# A minibinder against an archaeal metallo-beta-lactamase domain

The target is metallo-beta-lactamase domain-containing protein 1 from a Methanomassiliicoccales archaeon.

Target sequence: MSLRVEVLCTGWIIKEHGMVVEAHSTSSVVLGGKDVIVVDTSDGVMRREIEHNLERLGLVPEDISVVVSTHLHHDHVSNDDLFPRARKIAHEGEGPASGREMMKEDELQLGAGIRIVHTPGHTRGAVSVFVEADKRIVIAGDALPTKDNYVKMVPPGLNYDPELAMESIRKIVGWADVVVPGHGPPFMVRH

Starting binder: DERRRRLLRQFRRGLRNYRRKEGGRISARSERRLVAYAKILADHFQVRDPAVLEELEREIRRAFR

Computed backbone of the complex, before any changes:
Amino acid sequence: MSLRVEVLCTGWIIKEHGMVVEAHSTSSVVLGGKDVIVVDTSDGVMRREIEHNLERLGLVPEDISVVVSTHLHHDHVSNDDLFPRARKIAHEGEGPASGREMMKEDELQLGAGIRIVHTPGHTRGAVSVFVEADKRIVIAGDALPTKDNYVKMVPPGLNYDPELAMESIRKIVGWADVVVPGHGPPFMVRH
Amino acid sequence: DERRRRLLRQFRRGLRNYRRKEGGRISARSERRLVAYAKILADHFQVRDPAVLEELEREIRRAFR
Repeated sequence: MSLRVEVLCTGWIIKEHGMVVEAHSTSSVVLGGKDVIVVDTSDGVMRREIEHNLERLGLVPEDISVVVSTHLHHDHVSNDDLFPRARKIAHEGEGPASGREMMKEDELQLGAGIRIVHTPGHTRGAVSVFVEADKRIVIAGDALPTKDNYVKMVPPGLNYDPELAMESIRKIVGWADVVVPGHGPPFMVRH
Repeated sequence: DERRRRLLRQFRRGLRNYRRKEGGRISARSERRLVAYAKILADHFQVRDPAVLEELEREIRRAFR
């Protein structure tokens, strides 16, 4: 059975005068493995789109067995409550978060071909999900927030460590054929 | 604390730039956008005290007269 990544909502950001004044994350689901895994749940604006696209995929929220939060900014976690049966996984570098499994590792395997990888820089505990589908797909979160970060090879504008963020971008783009950015549609990486 | 100082520094830099580029009176849209920016920064710097956000909202209104 082959792994697939499907987008549940395509996020975006709005900047005014160099400031992010609106942000909605991309939400994704990983199918074809042991678990049905959602990566990021975006914010309240995107809730109906997430529900609609689950339905189009023939899924109900209770089918989701794992939710991975790439980091704990509100625009990535606000619909976690849609998935009552799911294990909720984040990295301990995000600080204490009750009701979640907090991974400590640099990598955590979620079954054949699926890894949660520590990709810090935007936040201390930022992670990305590496998926060996028909292509190598990385669901990057805000380790790589937009296609522009790849095209220009610049760190996220909001970060705590820009050099570490660049190391994380290089790790992502060095492995991936396709990146799902934190905000925006999937894009291809040229090697 | 350090988290609060970083939030305030970055927010105030953004507010000065916004005021310079927009000038004049604050609109409801501009206020919402700047409040949203303050919340994004508070989230990032893990500043949870609601009094800090209330103070920043007052700063927004004062900056536009």

All structures and binding outcomes here are computed predictions, with no experimental measurements behind them.

## Helix 2 and the target's histidines

The first variant combines G14K, K21M, R33Y and D43E. In binder helix 1, G14 grazes target M19 and K21 rests against target H17. In helix 2, R33 forms a salt bridge with target E16, and D43 hydrogen-bonds to target H74. The thing to know about this set is that it greatly weakens the predicted interaction. No reliable pose emerges, and no single mutation can be blamed.

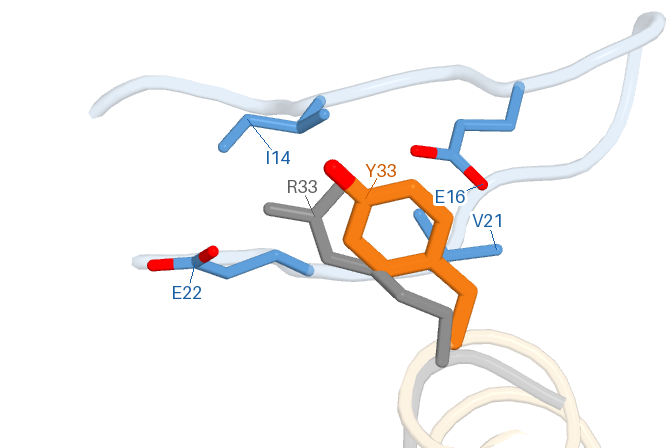
R33Y, overlaid on the earlier pose near target I14, E16, V21 and E22, with the old side chain gray, the new one orange and target residues blue. The close-ups each come from a single predicted structure, whose polar contacts are dashed; the text counts only contacts that most of the models share.

H44F replaces a helix 2 histidine that hydrogen-bonds to target H73 and lies against H73, L158 and N159. In this variant, predicted recognition of the target is poorer than in the baseline, still the starting design. Phenylalanine keeps the packing, but its ring cannot make the hydrogen bond, which may explain the loss.

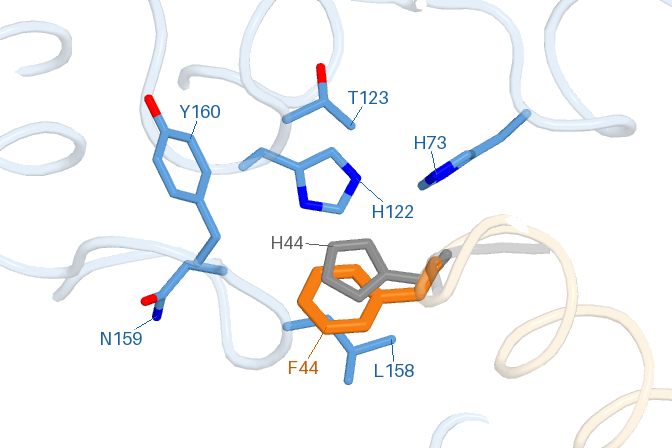
H44F beside target H73, H122, L158 and N159.

D43Y replaces an aspartate that packs against target H73 and H74 and hydrogen-bonds to both the backbone and side chain of H74, despite the like charge of target D75 nearby. This variant is predicted to bind far worse. It has no dependable pose, suggesting that a bulky ring substitutes poorly for the short carboxylate.

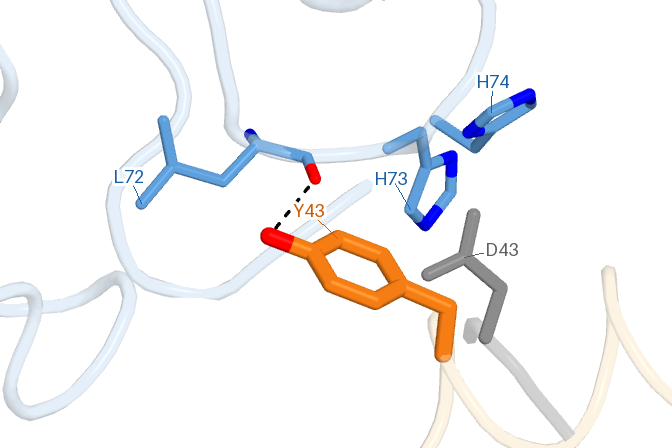
D43Y beside target L72, H73 and H74.

## Binder positions 18, 43 and 44

Y18K and Y37M remove one tyrosine from each helix. Binder Y18 hydrogen-bonds to target E16 and covers E16, H17 and M19, while Y37 also touches M19. The pair is predicted to weaken the interaction greatly. K18 gains a salt bridge to target E16, and M37 reaches target M19 and V21. However, the packing at position 18 disappears, as do binder R29's salt bridge to E16 and binder E22's hydrogen bond to H17. One new charge pair apparently cannot replace that network.

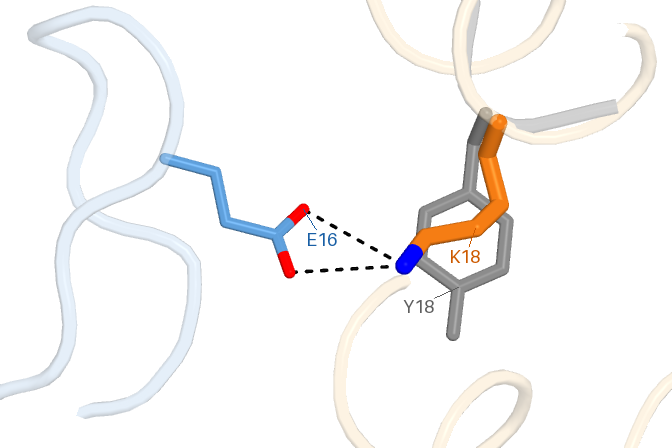
Y18K near target E16, with the old binder overlaid on the new pose.

H44T and Q46N shorten the histidine bonded to target H73 and a loop glutamine bonded to the backbone of target E94. Modelled recognition is poorer than in the baseline. T44 only brushes target L158, and N46 holds no lasting contact. Binder K39 picks up target H74 and binder R48 bonds to E94, but these gains seem insufficient to offset what the shorter side chains give up.

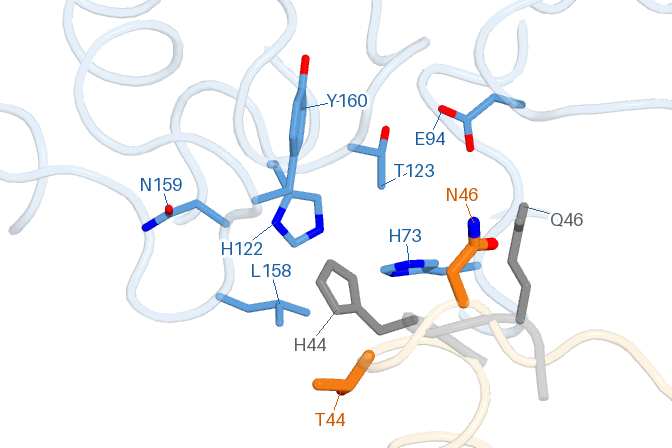
H44T and Q46N with target H73, E94, L158 and N159.

Next, Y18W accompanies H44F, replacing the tyrosine over target E16, H17 and M19 and the histidine against target H73. This variant is predicted to bind better, and it becomes the baseline. W18 gives up the hydrogen bond to E16 but extends its packing to target V21, while F44 touches target H73, H122, L158 and N159. Since H44F alone was unfavorable, the gain points to tryptophan, whose larger ring likely covers the nonpolar M19 and V21 more fully.

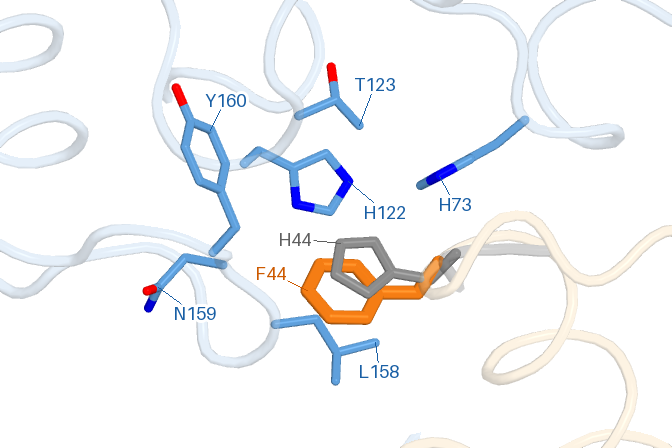
H44F, in the variant with Y18W, among target H73, H122, L158 and N159.

D43Y is now made on this baseline, again replacing the aspartate against target H73 and H74. The thing to know here is that it weakens the predicted interaction. This time a pose forms, with Y43 touching H74 and bonding to its backbone. The bond to the H74 side chain and the H73 packing are gone, suggesting that aspartate's fit matters more than relief from the charge of target D75.

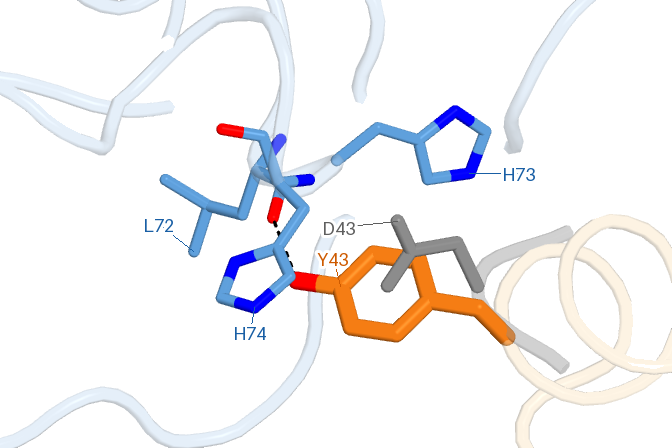
D43Y on the W18 and F44 background, beside target L72, H73 and H74.

## The target's strands and the H17 loop

W18H and R33N replace the tryptophan spanning target E16, H17, M19 and V21 and the arginine paired with E16. Predicted recognition is poorer than in the baseline. H18 covers only H17 and M19, and N33 offers E16 a neutral hydrogen bond in place of the salt bridge. Binder L34 gains contact with M19, but the smaller ring, the lost charge or both may outweigh that.

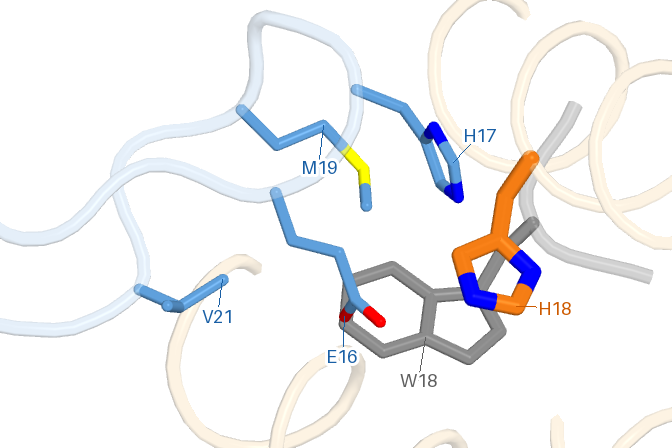
W18H beside target E16, H17, M19 and V21.

E22Y changes a helix 1 glutamate that hydrogen-bonds to target H17. This variant is expected to bind far worse. Y22 still bonds to H17 and even packs against it, yet binder W18 and I40 both lose target V21. The ring may shift the binder off the strand, so a local gain comes at a cost elsewhere.

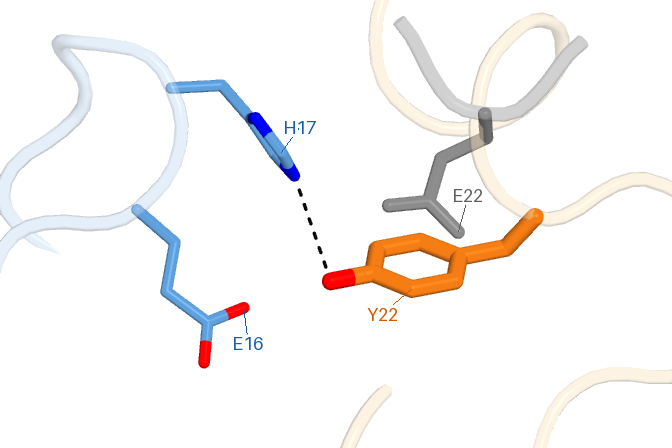
E22Y beside target E16 and H17.

A36G removes a methyl group from helix 2, where alanine just skims target V21. The mutation strengthens the predicted interaction and is carried into the baseline. G36 remains a marginal contact, but binder I40 now reaches target E22. Glycine usually destabilizes helices, so any benefit may come from letting this one settle closer to the target.

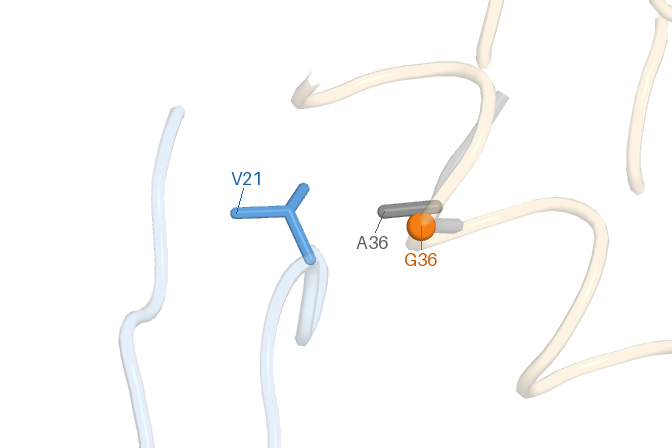
A36G next to target V21.

## Both helices and the binder's loops

G14M, W18R, Y37H and F44Y come together. In the baseline, G14 grazes target M19, W18 and Y37 both cover target M19 and V21, and F44 rests on target L158 and N159. Predicted recognition is far poorer. No credible pose is found. Making the side chains over M19 and V21 more polar is a plausible cause, but none of the mutations is isolated.

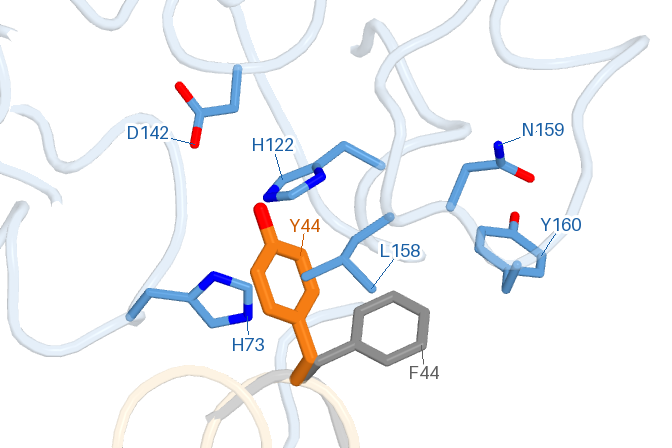
F44Y overlaid on the earlier pose, near target H73, H122, D142, L158 and N159.

Another variant carries G14K, E22L, F44Y and R48K. Binder G14 lies near target M19, binder E22 bonds to target H17, F44 meets target L158 and N159, and loop residue R48 has no stable partner. The variant is predicted to bind far worse. Again the pose is unresolved. All three variants that enlarge G14 share this result, which hints at crowding, though each has other mutations.

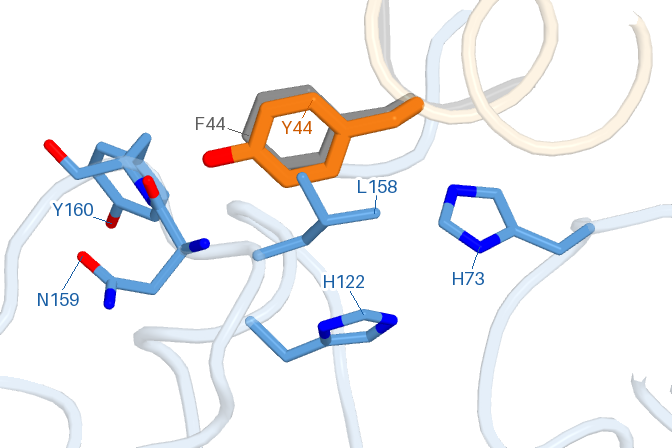
F44Y from the variant with G14K, E22L and R48K, overlaid on the earlier pose near target H73, H122, L158 and N159.

K21Q, R33V, D43T and R48K form the next set. Binder K21 touches target H17, R33 now lies on target I14 and V21, D43 bonds to target H73 and H74, and R48 is free. Together the mutations greatly weaken the predicted interaction. Q21 keeps H17, V33 touches E16 and V21, and K48 stays free. T43 merely packs on H73. Although binder F44 regains target H73 and H122, losing all the hydrogen bonds at position 43 is a likely contributor.

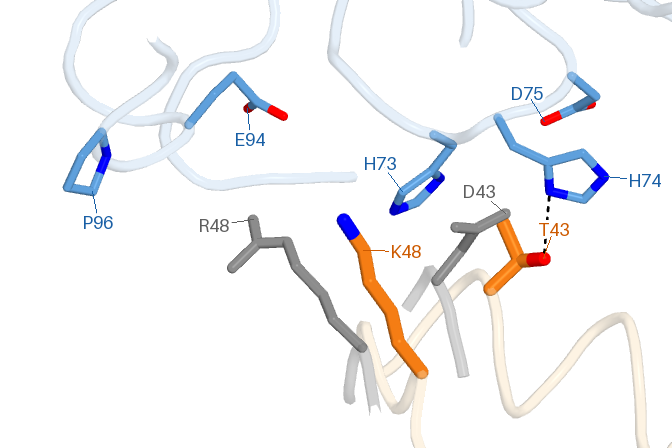
D43T and R48K with target H73, H74, D75 and E94.

K21E, E22Q, G36R and F44H alter the two binder residues against target H17, the glycine by target V21 and the ring on target L158 and N159. Modelled recognition is poorer than in the baseline. E21 bonds to H17 as Q22 lets go, R36 forms a salt bridge with target E22, and H44 restores its bond to target H73. Meanwhile, binder I40 loses target E22 and binder D43 loses its backbone bond to H73. Bulk at position 36 may undo the close approach that glycine allowed.

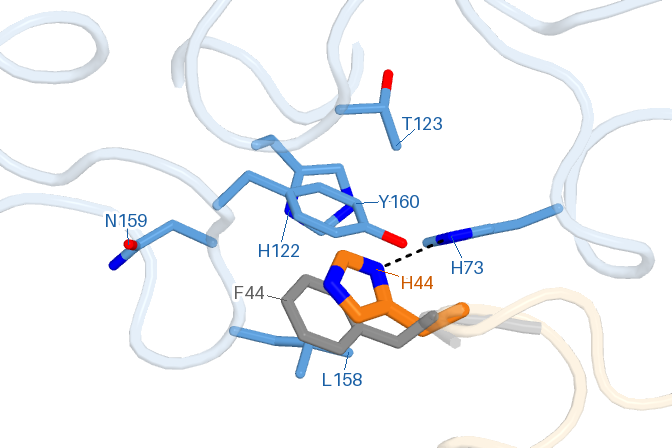
F44H among target H73, H122, L158 and N159.

R6K, G24P, Q46A and R48H affect one helix 1 position and three loop positions. Only Q46 has a steady contact, its hydrogen bond to the backbone of target E94. This variant is predicted to bind better, and all four mutations are kept. None of the new residues holds on to the target, so the contacts do not explain the gain. Proline might stiffen the loop between the helices, but its effect is not tested separately.

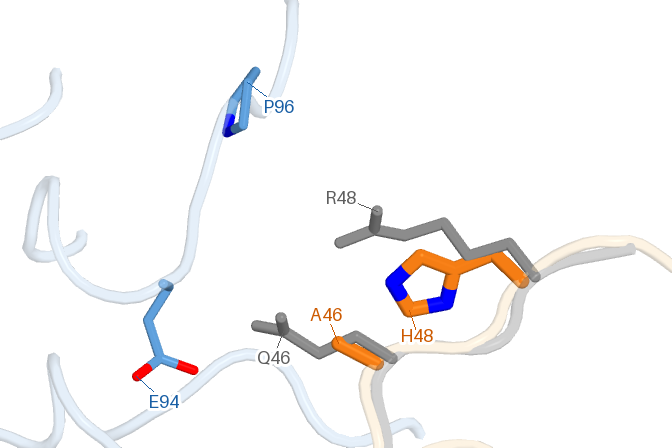
Q46A and R48H near target E94 and P96.

## What the target wants from a binder

The best design carries R6K, Y18W, G24P, A36G, H44F, Q46A and R48H. It has a confidently modelled interface and is predicted to bind far better than the starting design.

Final binder: DERRRKLLRQFRRGLRNWRRKEGPRISARSERRLVGYAKILADFFAVHDPAVLEELEREIRRAFR

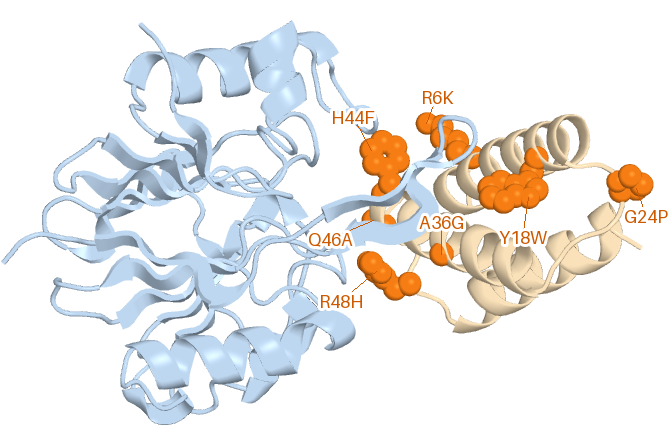
The final complex, with the target pale blue, the binder pale orange and the side chains that differ from the start as orange spheres.

The predictions favor a broad nonpolar cover over target M19, V20 and V21, supplied by tryptophan at binder position 18 together with Y37 and I40. Nearby, glycine is preferred to alanine at binder position 36. Polar groups surround this patch: binder R29 and R33 pair with target E16, binder N17 and E22 hydrogen-bond to target H17, and binder K21 packs against H17.

At target H73 and H74, the predictions favor aspartate at binder position 43, even with target D75 close by. Position 44 takes a ring against target L158 and N159, though phenylalanine is not shown to beat histidine there. The hydrogen bond to target E94 appears dispensable.

The clearest things to avoid are tyrosine at binder positions 22 and 43, each unfavorable on its own. Larger residues at 14, bulk at 36, and lysine, arginine or histidine at 18 also look risky, although that evidence comes only from combined mutations.